# An antibody Fv against a bacterial DNA alkylation repair protein

The starting design was an antibody Fv whose loops lay across a largely helical face of a bacterial DNA alkylation repair protein. Every structure and effect described here was computed, and none was measured.

Target: MTLDDVLAQLEKAGSAQTRKTYGRHGITSPMFGVSYAVLGKLVKTIKVDQALAEALWATGNHDARILATPVP

Starting design: VH: QVQLQQSGAELSKPGASVKMSCKASGYDFIFNFMHWIKQRPGQGLEWIGYIVPLKGLIEYNQNFKDKATLTADKSSSTAYMELSSLTSEDSAVYYCARGDDVLDYWGQGTTLTVSS VL: DIQLTQSPSSLAVSAGDNVTMSCKSSQSLYDSEDDINYLAWYQQKPGQSPKLLIYWASNRYSGVPDRFTGSGSGTDFTLTISRVQVEDLAIYYCHQGADYSTFGGGTKLEIK

Co-folded model of the target and the binder:
Amino acid sequence: MTLDDVLAQLEKAGSAQTRKTYGRHGITSPMFGVSYAVLGKLVKTIKVDQALAEALWATGNHDARILATPVP
Amino acid sequence: QVQLQQSGAELSKPGASVKMSCKASGYDFIFNFMHWIKQRPGQGLEWIGYIVPLKGLIEYNQNFKDKATLTADKSSSTAYMELSSLTSEDSAVYYCARGDDVLDYWGQGTTLTVSS
Amino acid sequence: DIQLTQSPSSLAVSAGDNVTMSCKSSQSLYDSEDDINYLAWYQQKPGQSPKLLIYWASNRYSGVPDRFTGSGSGTDFTLTISRVQVEDLAIYYCHQGADYSTFGGGTKLEIK
């Protein structure tokens, strides 16, 4: 799955409500506003290899960086 | 299958503190908000706050900011709420519930009785 | 703070009746970008924890009978129960998740 494919999925899953919630916690980085619950599902379904993880991180986008970060 | 199992009933004295738990199973605990809700006998539902275990993000209802402390243990998939400086007004059933803007799974409730 | 006012506070009806109850919000719960009203309805039967019935004003949660219908937008919302059954005896709460979280005072439904 390409970076562009992943970013398109993130954009589709984003909401104004989630961006509002993250903003109340002081998160100011660019974001689509994808909930942690949806990000958790995407982590399981998107096979994020090292190259894709680096590309996601490089975007500076909050939602993409969560996908780029290993979770225990 | 999603389950939220709350700790047992508590009997406490005024001025004490109590810590109750909500153990989650059947879903990805660290990626989901955990809310706490108070219901006094014969009364409605009152939102206390939430915690997001992944990032430790916490938001409180202003009325509970000095009353409740929310924590989570990722390794045991357990959320905790501590209530301090107990009064009779804290006697209630307390629920944990999962969800973002909608609370789709609720625990069975923990009854707290504060008596002199 | 967003306040939710439910009416009536209680009502008693016969099995088979249709029931309508109201939830009014002090501020609009509609987000135009998301095209969602951030209002939900919960059912609390005696001795039980609340259960989700309706989310985003009009979507039935999984397993909820189609006799439960949510409607409305903005500040005015309605829960309708058609052909009320004895097991529908409960308190019904509306809830907003648009700005923090708030519950209405509840509507108690009794079946006579």

Residues are numbered sequentially along each chain, not by an antibody convention. The heavy-chain loops CDR-H1 and CDR-H2 gathered around target Tyr36, reaching target His25 on one side and Lys44 on the other. The light-chain loops CDR-L1 and CDR-L3 followed the target helix from Ala16 to Arg24, offering acidic side chains to its Arg19, Lys20 and Arg24. Each step mutated the incumbent, the best design up to that point, and was judged against it.

## The heavy-chain loops around target Tyr36

Step 1 changed heavy-chain Phe33 to Tyr and heavy-chain Lys55 to Glu. The predicted effect was positive, and both mutations were kept. The ring at position 33 moved from target Thr21 to target Tyr36. Glu55 lay against that same tyrosine, as the lysine had, and added a hydrogen bond to it. A carboxylate is a good acceptor for a tyrosine hydroxyl, but either mutation could have supplied the gain.

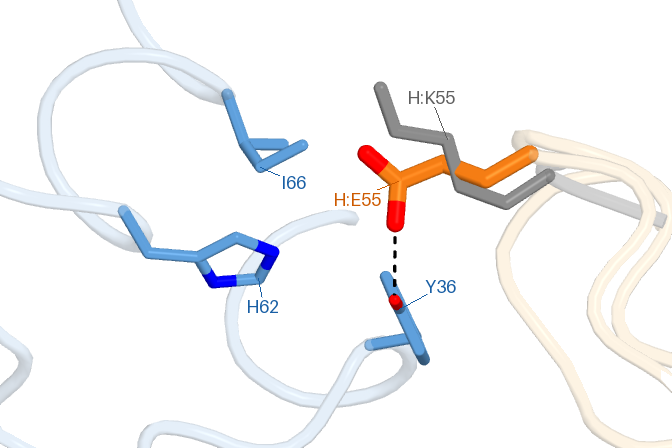
Heavy-chain Lys55 to Glu, with the old side chain gray, the new one orange, and target Tyr36, His62 and Ile66 blue. Throughout, dashed lines are the polar contacts of just the one model drawn; only those that persist from model to model count as bonds in the text.

Step 2, heavy-chain Tyr50 to Phe with heavy-chain Leu54 to Gly, had a strongly negative predicted effect and was discarded. Tyr50 had hydrogen-bonded to target His25, and Leu54 had rested against target Tyr36 and Ile66. The variant could not be placed reliably, so its contacts are unknown. Glycine removes a hydrophobic side chain and loosens a loop, which may have mattered more than the missing hydroxyl.

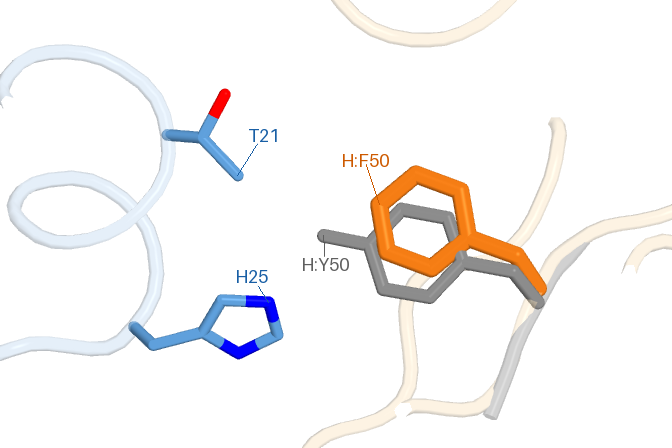
Heavy-chain Tyr50 to Phe, overlaid on the incumbent's pose beside target Thr21 and His25.

Step 3 returned heavy-chain Tyr33 to Phe and changed heavy-chain Val52 to Leu, with a neutral predicted effect. Both positions still touched target Tyr36, suggesting some tolerance in the packing there, although heavy-chain Glu59 lost its salt bridge to target Arg24. The incumbent stayed.

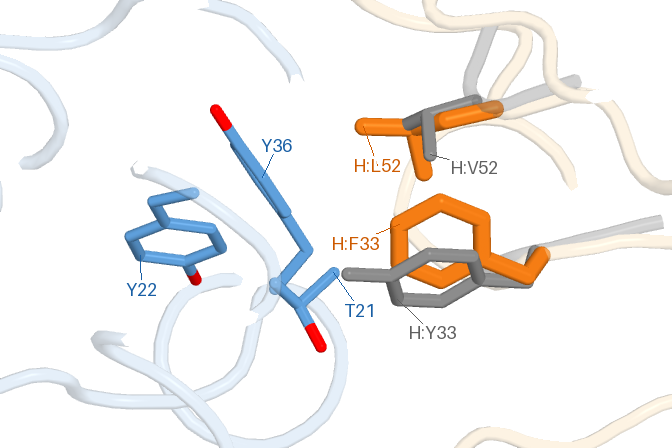
Heavy-chain Tyr33 to Phe and Val52 to Leu near target Thr21, Tyr22 and Tyr36.

## The acidic side chains across the interface

In step 4, heavy-chain Asp28 to Tyr accompanied light-chain Tyr100 to Asp. The predicted effect was negative, and neither was kept. Tyr28 replaced a salt bridge to target Lys44 with packing against target Lys44 and Val71, while light-chain Asp100 made the opposite trade at target Arg24. Heavy-chain Phe31 also lost its contact with target Tyr36 and its backbone hydrogen bond to target Ala37, so a disturbed CDR-H1 may explain the cost.

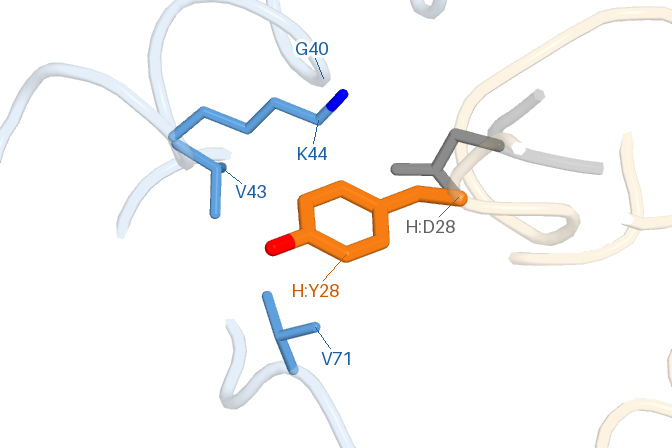
Heavy-chain Asp28 to Tyr beside target Gly40, Val43, Lys44 and Val71.

Step 5 combined heavy-chain Glu55 to Leu with light-chain Asp99 to Ala, and the predicted effect was strongly negative. Leucine still touched target Tyr36 but could not hydrogen-bond to it. Alanine gave up salt bridges to target Lys20 and Arg24, and heavy-chain Glu59 lost its own bridge to that arginine. Because both chains lost polar contacts, the damage cannot be assigned to one mutation. Both were dropped.

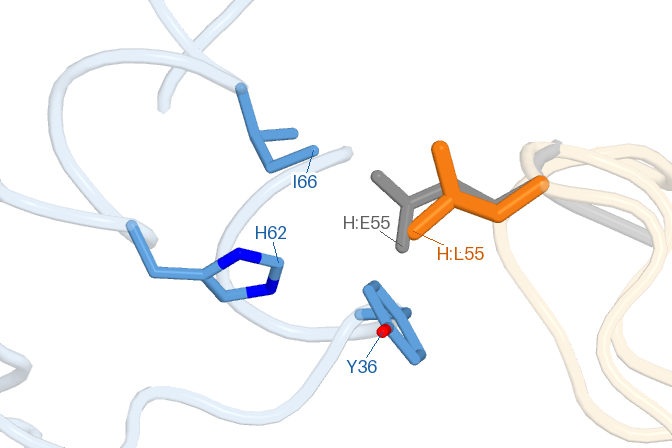
Heavy-chain Glu55 to Leu near target Tyr36, His62 and Ile66.

For step 6, light-chain Asp34 to Asn and light-chain Tyr38 to Glu, the predicted effect was also strongly negative, leaving the incumbent in place. Asp34 had hydrogen-bonded to the backbone of target Ala16 and Gln17, and Tyr38 had leaned on that glutamine. These target residues begin a helix, where exposed backbone NH groups favor a negative partner. Removing the aspartate's charge may therefore have hurt, but no dependable pose emerged to show it.

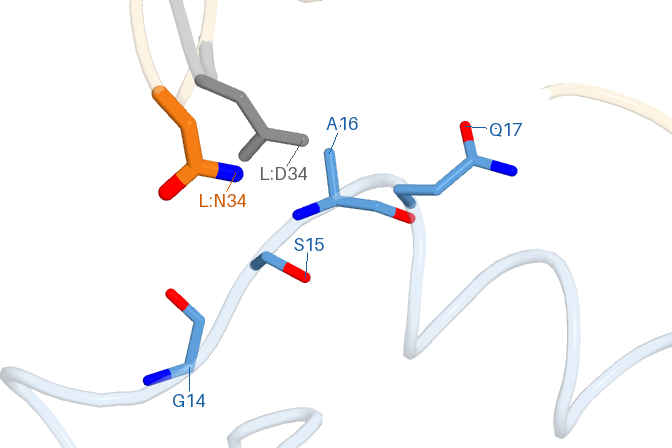
Light-chain Asp34 to Asn, overlaid on the incumbent's pose beside target Gly14 through Gln17.

Step 7 changed heavy-chain Glu59 to Thr and light-chain Gly97 to Thr. Its predicted effect was negative, and the pair was set aside. Position 59 exchanged its salt bridge to target Arg24 for a hydrogen bond to target His25. Position 97 kept its backbone bond to target Gln17, but neighboring light-chain Ala98 lost its own. Either the lost charge pair or a branched residue crowding CDR-L3 could have been responsible.

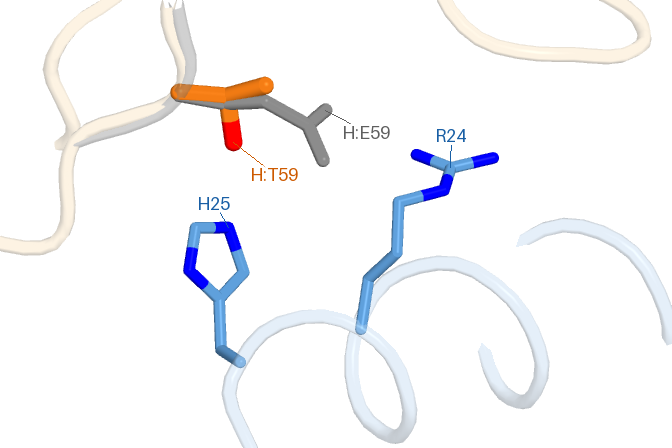
Heavy-chain Glu59 to Thr beside target Arg24 and His25.

## From target Val71 across to the basic helix

Step 8 changed only heavy-chain Phe31 to Tyr, and the predicted effect was neutral. Either ring lay against target Tyr36, Leu39, Gly40, Val43 and Val71, with the same backbone bond to target Ala37. The hydroxyl found no new partner, and the incumbent kept phenylalanine.

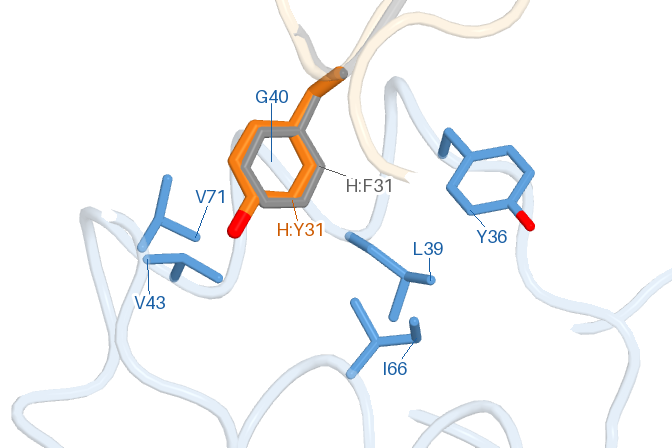
Heavy-chain Phe31 to Tyr among target Tyr36, Leu39, Gly40, Val43 and Val71.

Step 9 paired heavy-chain Glu55 to Trp with light-chain Glu33 to Asn. The predicted effect was strongly negative, so neither carried forward. Tryptophan reached target Ile66 but forfeited the hydrogen bond to target Tyr36. The shorter, uncharged Asn33 lost the salt bridge to target Arg19 and only grazed target Ala16. Extra hydrophobic contact apparently could not make up for these losses.

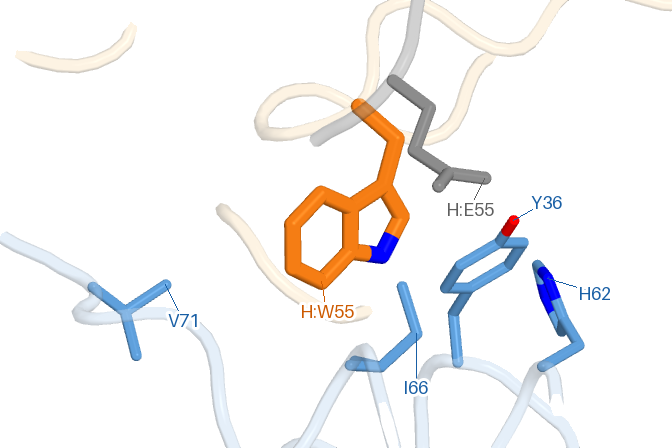
Heavy-chain Glu55 to Trp near target Tyr36, His62, Ile66 and Val71.

Step 10, heavy-chain Leu57 to Thr with light-chain Asp99 to Glu, was neutral in predicted effect and was not adopted. Thr57 kept contact with target His25 but left target Tyr36, and Glu99 made neither of the aspartate's salt bridges. New packing on target His25 by heavy-chain Tyr33 and Glu59 may have compensated. Alternatively, those bridges were worth little, which would point toward heavy-chain Glu55 as the larger loss in step 5.

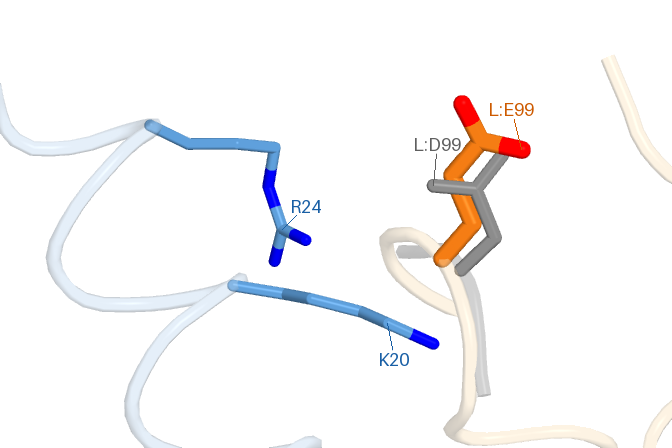
Light-chain Asp99 to Glu beside target Lys20 and Arg24.

Step 11 changed heavy-chain Phe31 to Tyr and heavy-chain Leu57 to Phe. With a positive predicted effect, this variant became the incumbent. Tyr31 now hydrogen-bonded to the backbone of target Val71. Phe57 covered target His25 and Ile27, where leucine had touched His25 and Tyr36, and heavy-chain Glu55 gained a hydrogen bond to target His62. Since Tyr31 alone had been neutral, the broad ring of Phe57 was the likelier contributor, though the two may have cooperated.

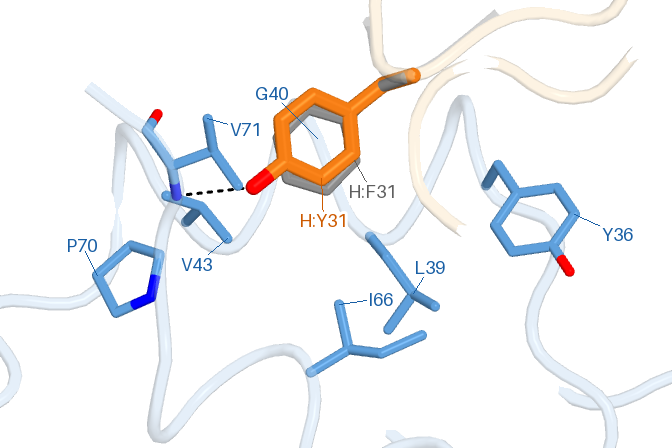
Heavy-chain Phe31 to Tyr among target Leu39, Gly40, Val43, Pro70 and Val71.

Step 12 made the single mutation heavy-chain Tyr50 to Asn. The predicted effect was positive, and it joined the incumbent. Tyrosine had hydrogen-bonded to target Arg24 and His25, whereas asparagine made no lasting contact with the target. However, heavy-chain Tyr33 now packed against target His25 and hydrogen-bonded to it. The smaller residue probably made room for its neighbor, a reminder that a side chain with several contacts can still be worth replacing.

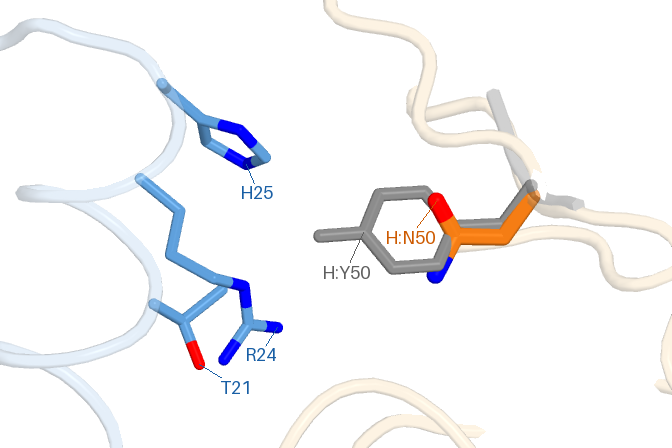
Heavy-chain Tyr50 to Asn near target Thr21, Arg24 and His25.

## CDR-H1 and the light-chain loops

Step 13 brought heavy-chain Tyr31 to Ser and light-chain Tyr100 to Met, for a negative predicted effect. Serine preserved the backbone bond to target Ala37 but lost the packing on target Tyr36, Leu39 and Gly40 and the bond to target Val71. Methionine still lay against target Arg24, so the missing heavy-chain ring seems the more likely cause. Neither mutation was retained.

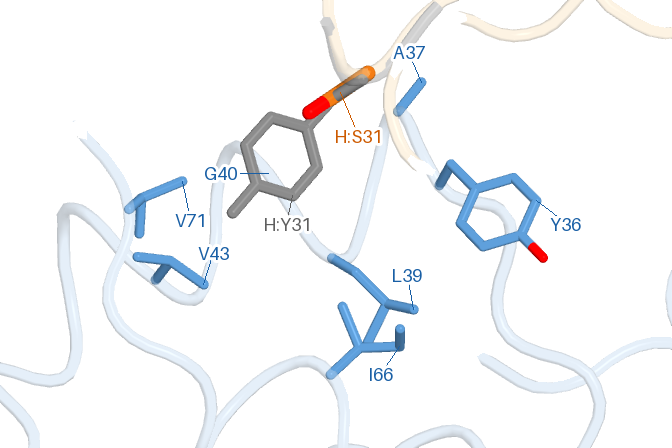
Heavy-chain Tyr31 to Ser among target Tyr36, Ala37, Leu39, Gly40 and Val71.

When step 14 changed heavy-chain Tyr33 to Phe and light-chain Glu33 to Asn, the predicted effect was strongly negative, and the incumbent stood. Packing survived at both positions, but the heavy-chain hydrogen bond to target His25 and the light-chain salt bridge to target Arg19 disappeared. Phenylalanine had been tolerated in step 3, before that hydrogen bond existed, while Asn33 had also featured in step 9. Either loss could have mattered here.

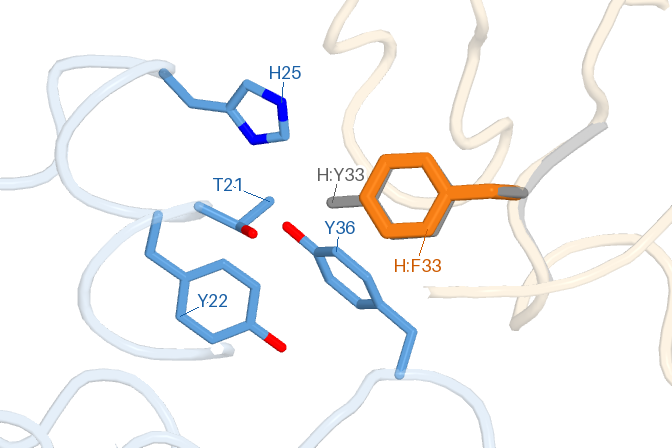
Heavy-chain Tyr33 to Phe near target Thr21, Tyr22, His25 and Tyr36.

Step 15 coupled heavy-chain Asp28 to His with light-chain Tyr38 to Arg. The predicted effect was negative, and both were rejected. Histidine hydrogen-bonded to target Lys44 and the backbone of target Gly40 in place of the salt bridge, while arginine touched target Gln17 as tyrosine had. Both mutations made the binder less negative, which plausibly suited this basic surface poorly.

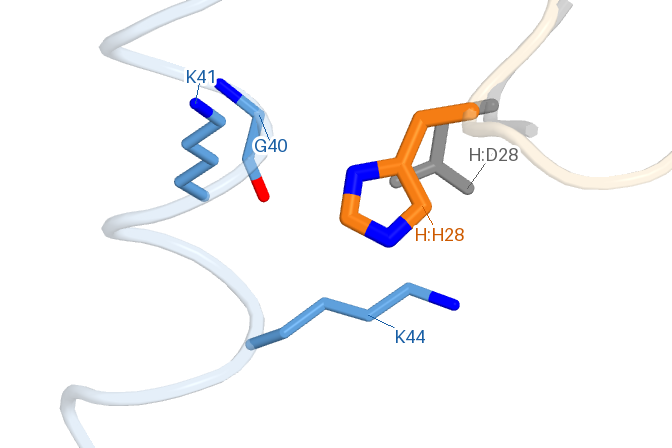
Heavy-chain Asp28 to His beside target Gly40, Lys41 and Lys44.

Step 16 reverted heavy-chain Tyr31 to Phe, with a neutral predicted effect, so tyrosine stayed. Phenylalanine packed against target Val71 instead of bonding to its backbone, and the other contacts held. The ring thus appeared to matter more than the hydroxyl, strengthening the case for heavy-chain Phe57 in step 11.

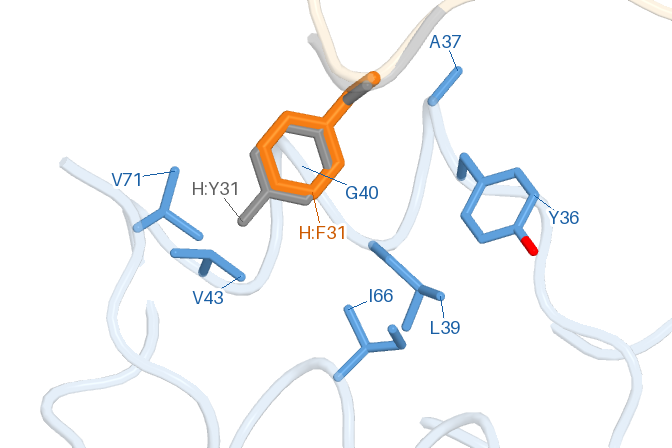
Heavy-chain Tyr31 to Phe among target Tyr36, Ala37, Leu39, Gly40 and Val71.

Step 17 changed light-chain Asp34 to Gln alone. Its predicted effect was strongly negative, and aspartate remained. Glutamine bonded to the backbone of target Lys12 and Gly14 rather than Ala16 and Gln17, and light-chain Ala98 lost its backbone bonds to target Gln17 and Lys20. Consistent with step 6, this suggests that a short, charged cap on the target helix helped seat the light-chain loops.

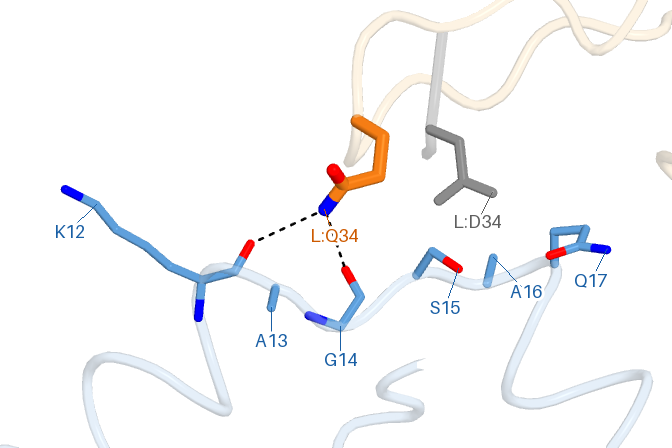
Light-chain Asp34 to Gln beside target Lys12 through Gln17.

## The whole interface

The best design was the incumbent from step 12, carrying Phe31 to Tyr, Phe33 to Tyr, Tyr50 to Asn, Lys55 to Glu and Leu57 to Phe, all heavy-chain mutations. Their combined predicted effect relative to the start was strongly positive, and the interface was modelled with confidence.

Final design: VH: QVQLQQSGAELSKPGASVKMSCKASGYDFIYNYMHWIKQRPGQGLEWIGNIVPLEGFIEYNQNFKDKATLTADKSSSTAYMELSSLTSEDSAVYYCARGDDVLDYWGQGTTLTVSS VL: DIQLTQSPSSLAVSAGDNVTMSCKSSQSLYDSEDDINYLAWYQQKPGQSPKLLIYWASNRYSGVPDRFTGSGSGTDFTLTISRVQVEDLAIYYCHQGADYSTFGGGTKLEIK

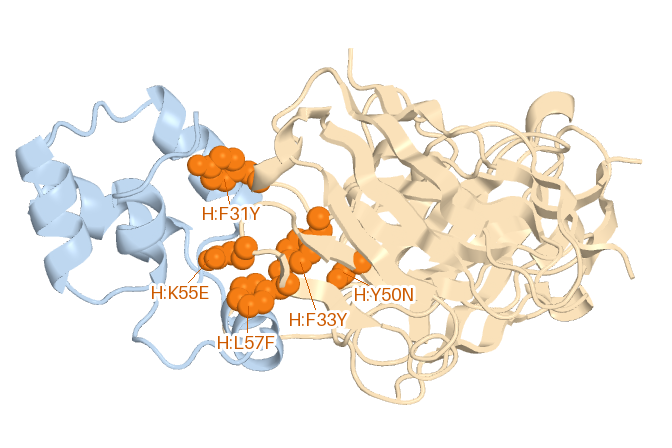
The final complex, with the target pale blue, the binder pale orange and side chains that differ from the start as orange spheres.

On the heavy-chain side, the predictions favor an aromatic ring, Phe or Tyr, at position 31 against target Tyr36, Leu39 and Gly40. Around target His25 they favor heavy-chain Tyr33 and Phe57, with the smaller Asn at position 50. Beside target Tyr36 they favor hydrophobic residues at heavy-chain 52 and 54 and a hydrogen-bonding Glu55, although these preferences rest on paired mutations.

Elsewhere the predictions favor well-placed acids, most clearly light-chain Asp34 at the start of the target helix. Paired mutations also support keeping light-chain Glu33 opposite target Arg19, heavy-chain Asp28 opposite target Lys44 and heavy-chain Glu59 opposite target Arg24. The changes to avoid are neutralizing these acids, trading their polar contacts for hydrophobic bulk, and cutting back the side chains at heavy-chain 31 and 54.